Biochemist: The target is the bacterial flagellar protein FliL, and the binder is a 69-residue minibinder.

Target sequence: MLDAPAGNIKNGTPHQSESPTMPYALKHARQFAILLLALLTSPAWAEESADAAAQQDGVAYHPLEPDIITNYLSEGKTLGYVRVTVELMAENHGNLKLLETHDPLIRDAIIRLMGSKTAEQIKSLASREELRKECEAKVNELLVRETGKKAVKELIFTKFLYQ

Starting binder: MEVDPSSMTRRERIREAREWLRKAKRYVRRFRARGEEEDARMLLANSLINLIDYYDVSPAEAIRLLREV

Predicted complex (target, then binder):
């Protein structure tokens, strides 16, 4: 006695495998997956990745944080106070990492150089460009000595305050 | 990057301070190896000041971190 179970009911009614929607949806989902994959591998996507990589090699800026606050020799044996915000322009992003690695060396060099200056050298607007160049040269001198690379294209004072 | 340490937790500040000291001690050792003791001393002093003033690390904590790295 092959008792096709009272579940003969299942032969004709709730059987989801015969639903036109399921076979139809599965076929369409597969087609959309293939099209989506092809879209992800399109030449336009590859070109954008190459352009992003190329832009990553452009000029980059490394801020010296925090601001450098140091004393300078003032007349009458009084210590002056100077605060500068410094940014280092690197030739490319590879040199940016080198500057980050050597932050303490760079910061020390600038602090000590500025601390050796007279009040006139700090306060004079005319002397500020000379001070900037001297800081840049000293930083590059140390970087060449320690790493073999002249990594700073330009040292920039974005703020320069004295008292 | 303009990350202000006042927006950091204490744990984050200690982590950044430790990394700064690790970098600094590399040059302290290099300078000492070349007999440049004054340069080594100044680099170390300026680095400890940076920890105290920027990373808001107490002098005692700065000394402790220096021994660790």
């Amino acid at each position: 006695m092959l008792d096709a179970p009272a579940g003969n009911i299942k032969n004709g009614t709730p059987h989801q495998s015969e639903s036109p929607t399921m076979p139809y949806a599965l076929k369409h989902a597969r087609q959309f997956a293939i099209l989506l994959l092809a879209l992800l591998t399109s030449p336009a996507w590859a070109e954008e990745s190459a352009d992003a990589a190329a832009q990553q090699d452009g000029v980059a800026y490394h801020p010296l944080e925090p601001d450098i606050i140091t004393n300078y020799l003032s007349e009458g044996k009084t210590l002056g106070y100077v605060r500068v915000t410094v940014e280092l322009m690197a030739e490319n992003h590879g040199n940016l990492k080198l500057l980050e690695t050597h932050d303490p060396l760079i910061r020390d060099a600038i602090i000590r150089l500025m601390g050796s200056k007279t009040a006139e050298q700090i306060k004079s607007l005319a002397s500020r460009e000379e001070l900037r160049k001297e800081c840049e040269a000293k930083v590059n001198e140390l970087l060449v000595r320690e790493t073999g690379k002249k990594a700073v294209k330009e040292l920039i004072f974005t703020k320069f305050l004295y008292q | 990057m303009e990350v202000d340490p006042s927006s950091m937790t204490r744990r984050e500040r200690i982590r950044e301070a430790r990394e700064w000291l690790r970098k600094a001690k590399r040059y302290v050792r290099r300078f000492r190896a070349r007999g440049e003791e004054e340069d080594a001393r100044m680099l170390l002093a300026n680095s400890l000041i940076n920890l105290i003033d920027y990373y808001d690390v107490s002098p005692a904590e700065a000394i402790r971190l220096l021994r660790e790295v």

Where on FliL does it sit?

Structural biologist: On a mostly helical surface made of the target's E100 to R112 stretch, R145 and E146, with loop residues E65 and P66 alongside. Nonpolar P104, L105 and I111 lie among charged side chains, and the binder faces them with its first two helices. Every structure and change in binding here is predicted rather than measured.

Biochemist: What does W20H/Y54V do to the starting binder?

Structural biologist: W20, in helix 1, rests against the target's D103, P104 and R107, and Y54, in helix 2, against its E65 and P66. The design ranks far lower. The binder shifts: H20 keeps only P104, V54 meets the target's P66 and I69, and binder Y55 moves onto P66. Shrinking two aromatics probably costs packing, though their shares can't be separated.

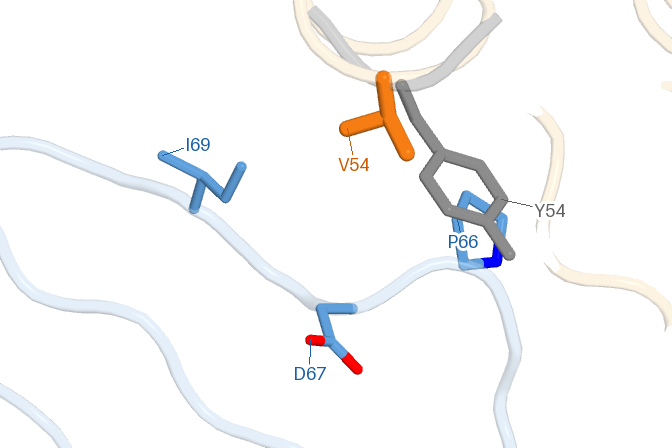
Y54V near target P66, D67 and I69, with the old side chain gray, the new one orange and target residues blue. The close-ups each come from a single predicted structure, whose polar contacts are dashed; the text follows the consensus of the predictions, so the two can differ.

Biochemist: And Y27E/F31A, both in helix 1?

Structural biologist: Y27 hydrogen-bonds to the target's H102 and lies against H102, L105 and E146, while F31 also covers L105. The pair is predicted to diminish binding sharply. No reliable placement emerges, so I can only suggest that uncovering L105 or bringing an acid near E146 is costly.

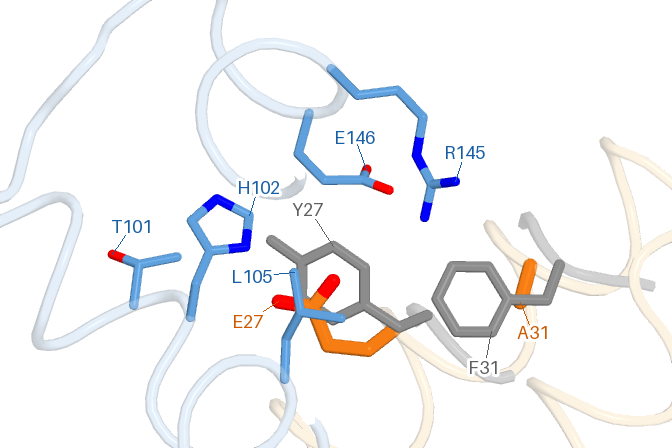
Y27E/F31A with target T101, H102, L105, R145 and E146.

Biochemist: What about M42S?

Structural biologist: M42, in helix 2, leans on the target's R112. The substitution is predicted to boost binding, and this design becomes the running best. Serine still touches R112 and adds hydrogen bonds to it and to the target's D108. A small hydroxyl seems to suit that charged pair better than a long nonpolar chain.

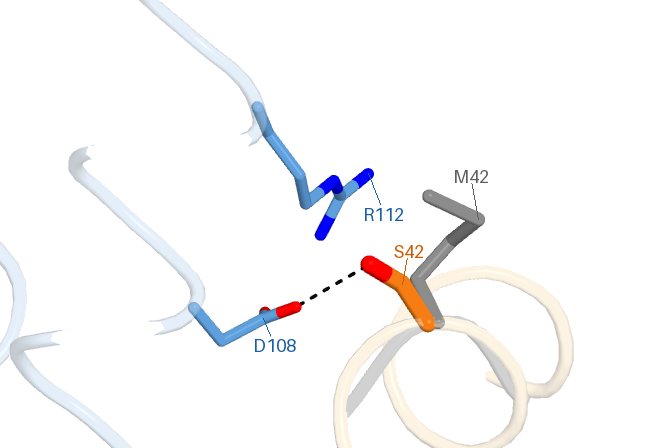
M42S beside target D108 and R112.

Biochemist: With S42 carried forward, how does R15N/L43H fare?

Structural biologist: R15, in helix 1, has no lasting target contact. L43, in helix 2, sits against the target's P104 and D108, its backbone hydrogen-bonding to D108. This design ranks far below the running best, and its position on FliL is uncertain. Losing leucine's nonpolar fit is a plausible cause, but N15 could also weaken its helix.

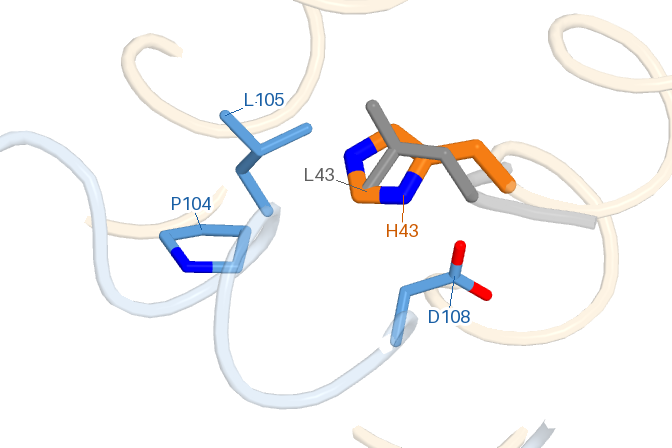
L43H overlaid on the earlier pose, with target P104, L105 and D108.

Biochemist: What happens with E36Y, in the loop between those helices?

Structural biologist: E36 forms a salt bridge with the target's R145. Replacing it is predicted to be damaging. Tyrosine only grazes R145, so the ring apparently offers too little to replace the charge pairing.

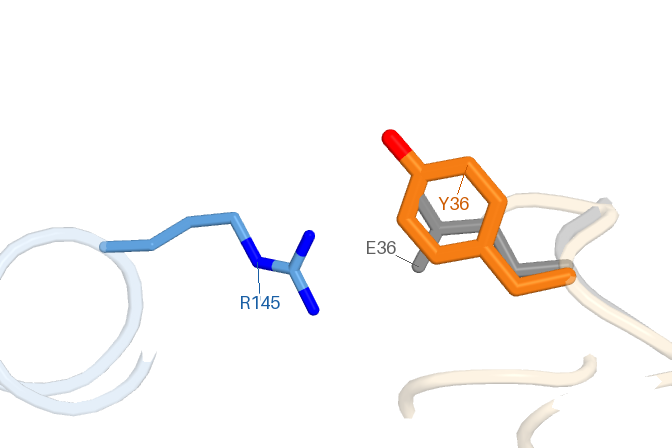
E36Y beside target R145.

Biochemist: And E2I/W20H?

Structural biologist: E2, in the binder's opening loop, lies near the like-charged target E65, and W20 covers the target's D103, P104 and R107. The design ranks much lower. I2 makes no regular contact, H20 again keeps only P104, and the binder shifts, losing its E36 salt bridge and moving its R34 away from target R145. Suspicion falls on the smaller, more polar histidine, though neither design containing it isolates it.

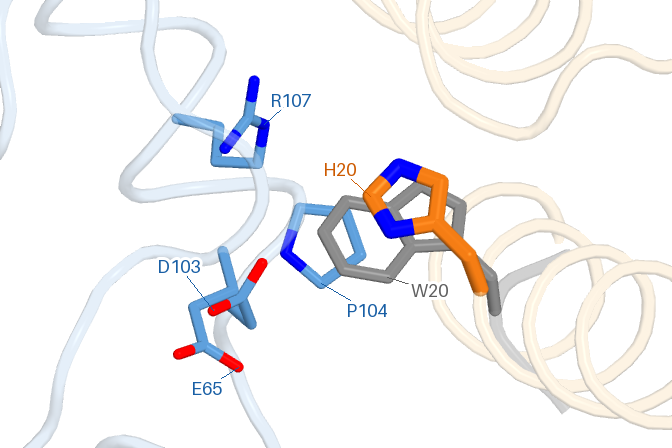
W20H with target E65, D103, P104 and R107.

Biochemist: What comes of E2D/N50D?

Structural biologist: E2 is near the target's E65, while N50, in helix 2, lies against its P66 and R107. A large loss of binding is predicted. D2 has no persistent partner, and D50 forms a salt bridge with R107 but leaves P66. The new charge pair may not repay the lost packing, although D2 could contribute.

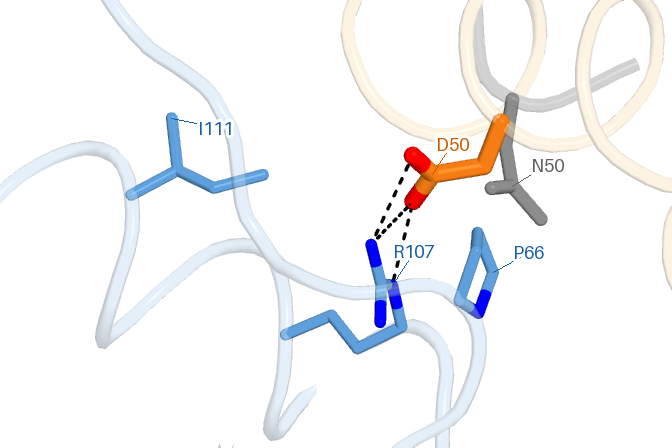
N50D with target P66, R107 and I111.

Biochemist: How about N46H/N50E, both in helix 2?

Structural biologist: N46 hydrogen-bonds to the target's D108 and touches its I111, and N50 meets P66 and R107. This design ranks lower. In a shifted pose, H46 keeps the same contacts, while E50 lies along R107 and forms a salt bridge with it. Again an acid at position 50 gives up P66, but the bulkier H46 may matter too.

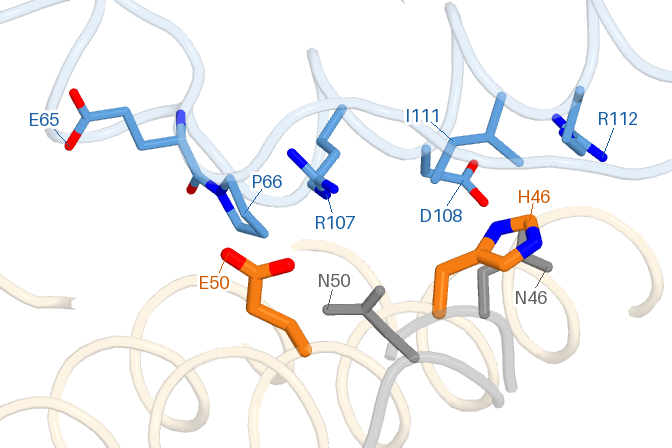
N46H/N50E with target P66, R107, D108 and I111 and their neighbors.

Biochemist: And N50F alone?

Structural biologist: That replaces the same asparagine against the target's P66 and R107, and it is predicted to diminish binding. Phenylalanine touches both as well, so the contacts don't explain the drop.

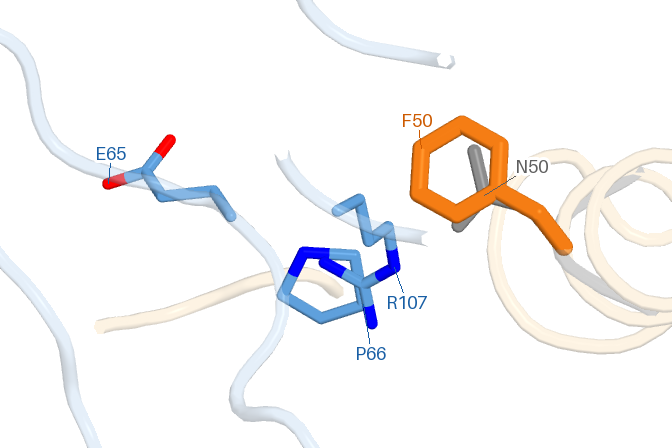
N50F with target E65, P66 and R107.

Biochemist: What does E2S/Y27T do?

Structural biologist: E2 sits near the target's acidic E65, and Y27 spans its H102, L105 and E146, hydrogen-bonding to H102. The pair is predicted to be advantageous, and both substitutions join M42S in the running best. S2 makes no lasting contact, and T27 keeps just L105. Relief of charge repulsion may help, as may a more compact fit at position 27, but neither can be credited alone.

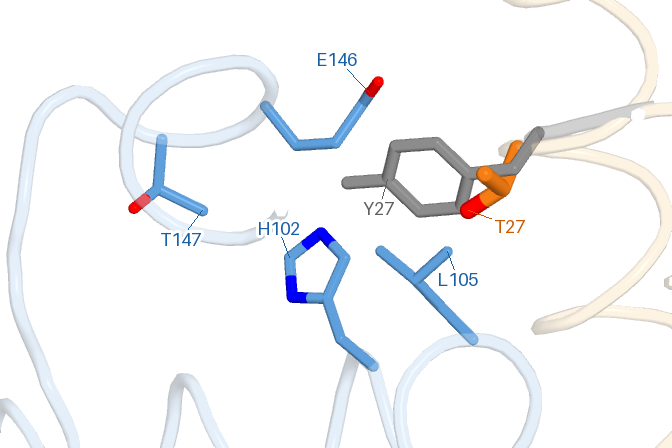
Y27T with target H102, L105, E146 and T147.

Biochemist: On that background, what about W20Y/K23H?

Structural biologist: W20 lies on the target's D103, P104 and R107. K23, a turn along helix 1, hydrogen-bonds to the target's E100 backbone and rests on its T101 and P104. The design ranks far lower. The binder shifts, leaving Y20 only brushing its partners and H23 hydrogen-bonded to target E65. T27 loses L105, and S42 loses its hydrogen bond to R112, so the disturbance seems to spread across the interface.

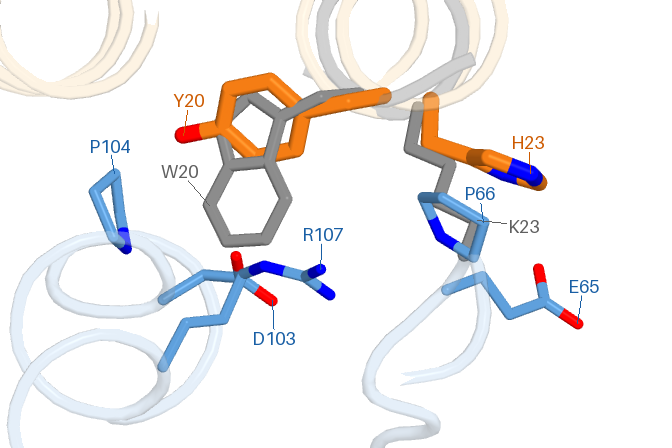
W20Y/K23H with target E65, P66, D103, P104 and R107.

Biochemist: What does W20Y do by itself?

Structural biologist: Replacing the tryptophan over the target's D103, P104 and R107 is predicted to be tolerated, ranking about level, so the running best keeps W20. Tyrosine holds only P104. Histidine does too, so the contacts don't distinguish them, though tyrosine's larger ring may cover the proline better.

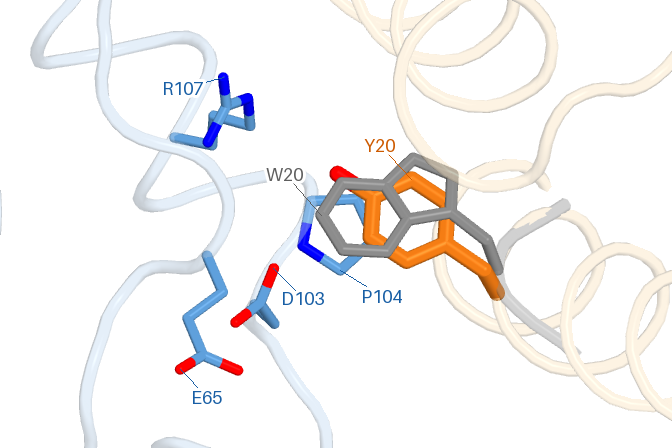
W20Y with target E65, D103, P104 and R107.

Biochemist: And K23H by itself?

Structural biologist: K23 reaches the target's E100 backbone, T101 and P104. This substitution is predicted to be severely damaging. H23 retains only T101, while binder W20 gains a hydrogen bond to D103 but leaves R107. Lysine's long chain probably lets it cover P104 while its amine reaches the backbone, which histidine can't match. K23H could therefore account for much of the preceding pair's loss.

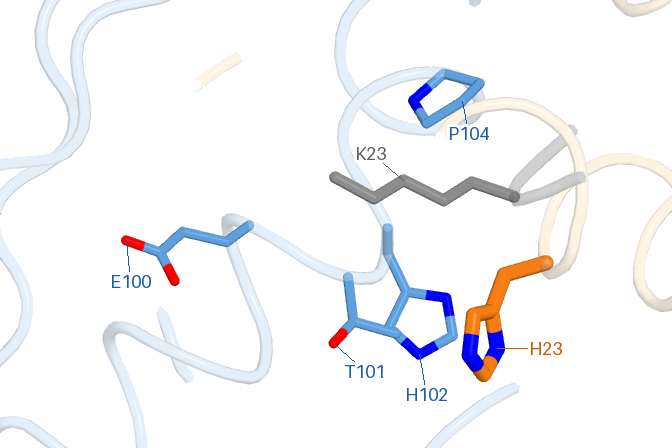
K23H with target E100, T101, H102 and P104.

Biochemist: How does V3Q/Y54R fare?

Structural biologist: V3, in the opening loop, has no regular target partner, and Y54 rests on the target's E65 and P66. The design ranks lower. Q3 stays unengaged, while R54 keeps both contacts and hydrogen-bonds to the E65 backbone. Binder N50 gains a hydrogen bond to R107, and W20 trades its packing against D103 and R107 for a hydrogen bond to D103. The added bonds apparently don't make up for lost aromatic packing.

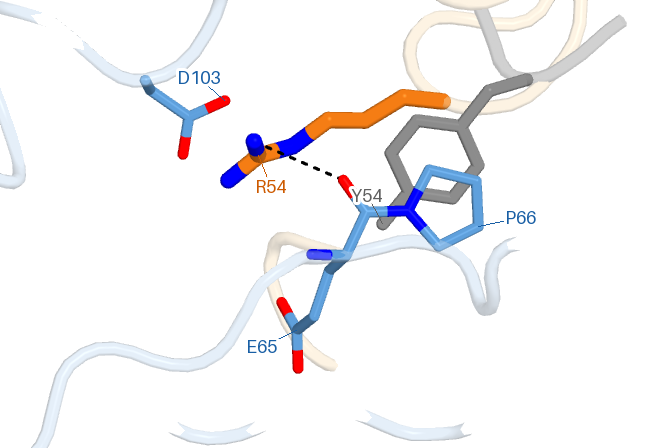
Y54R with target E65, P66 and D103.

Biochemist: And Y54R without V3Q?

Structural biologist: Here only the tyrosine on the target's E65 and P66 changes, and the design ranks far lower. R54 touches both, with a backbone hydrogen bond and a salt bridge to E65, yet binder W20 again loses R107. The ring may help seat the binder in a way arginine can't. Why the loss is milder with V3Q isn't clear from the contacts.

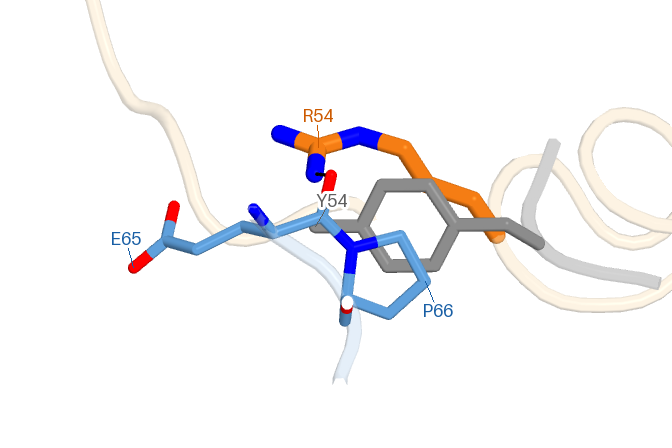
Y54R beside target E65 and P66.

Biochemist: What about M1R/L43N?

Structural biologist: M1, at the binder's tip, just brushes the target's E65, and L43 sits against its P104 and D108. The pair is predicted to diminish binding greatly. The pose shifts, R1 finds no stable partner, and N43 hydrogen-bonds to D108 but loses P104. As with L43H, a polar replacement may deprive the proline of nonpolar cover, though both come with another substitution.

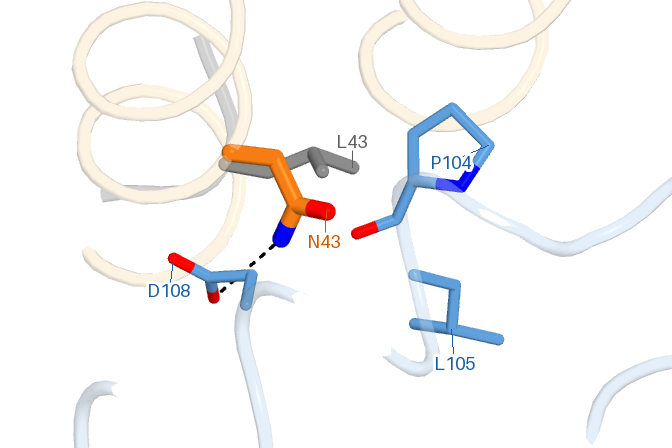
L43N with target P104, L105 and D108.

Biochemist: And W20L/Y54K?

Structural biologist: W20 covers the target's D103, P104 and R107, and Y54 its E65 and P66. The design ranks about the same, leaving the running best unchanged. However, the binder adopts a different pose, with L20 grazing the target's N71 and L79, and K54 against its L73. The tie therefore says little about whether these side chains suit the original site.

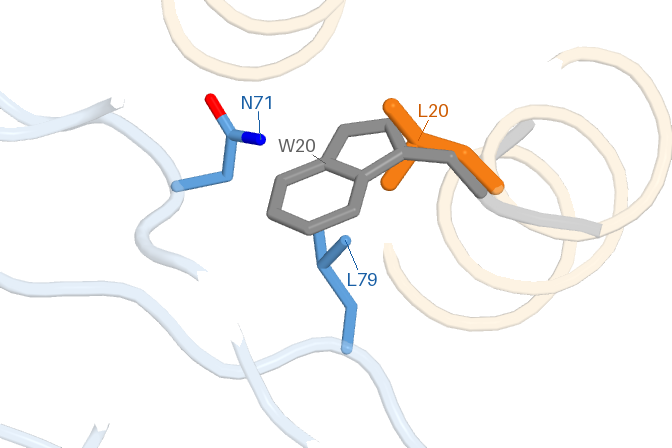
W20L with target N71 and L79.

Biochemist: What does S42N do?

Structural biologist: S42 hydrogen-bonds to the target's D108 and R112. Asparagine there is predicted to be strongly damaging. It still touches R112 but makes neither bond, and binder W20 swaps packing against D103 for a hydrogen bond. Methionine lacks serine's bonds too, which suggests that the hydroxyl's reach and geometry matter more than polarity alone.

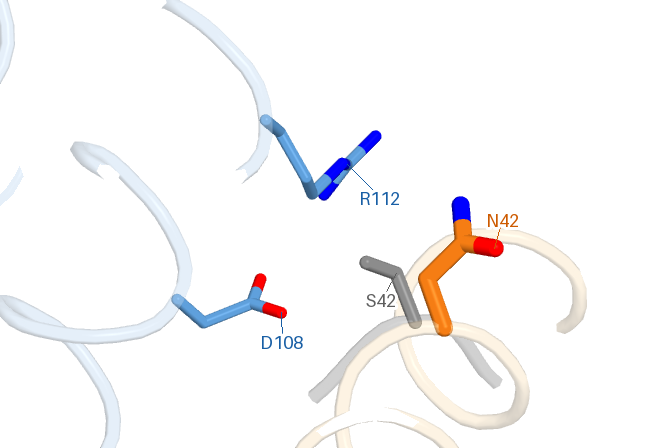
S42N beside target D108 and R112.

Biochemist: Which design is best overall?

Structural biologist: The one carrying E2S/Y27T/M42S. It ranks far higher than the start, and its interface is predicted with confidence.

Final binder: MSVDPSSMTRRERIREAREWLRKAKRTVRRFRARGEEEDARSLLANSLINLIDYYDVSPAEAIRLLREV

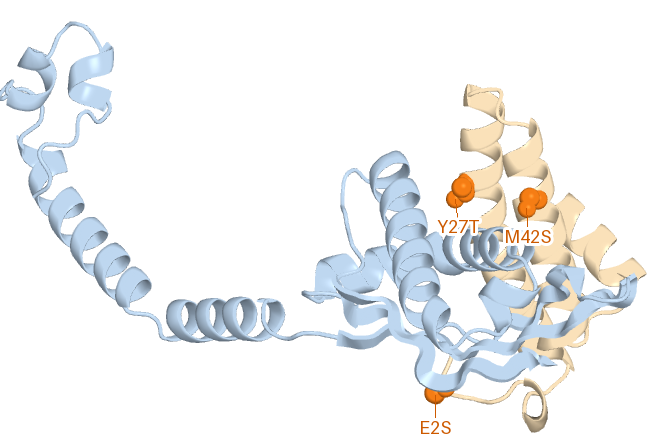
The final complex, with FliL pale blue, the binder pale orange and the E2S/Y27T/M42S side chains as orange spheres.

Biochemist: So what does this target want from a binder?

Structural biologist: The predictions favor nonpolar cover over the target's P104 and L105, surrounded by well-placed polar contacts. On binder helix 1, that means tryptophan or tyrosine at 20 and lysine at 23, reaching the target's E100 backbone. T27 and F31 cover L105, and position 27 needn't be aromatic. In the loop, E36 pairs with the target's R145.

On helix 2, they favor serine at 42 between the target's D108 and R112, leucine at 43 against P104, asparagines at 46 and 50, and tyrosine at 54 on the target's E65 and P66. A neutral serine at binder position 2 may also help, though the evidence for 2, 27, 31, 43 and 46 comes only from paired substitutions.

They disfavor histidine at 23 and probably at 20, tyrosine at 36, the longer methionine or asparagine at 42, phenylalanine at 50, arginine at 54 and probably polar residues at 43. An added salt bridge is no guarantee either: the designs that gain one at 50 or 54 all rank lower, each also giving up some packing.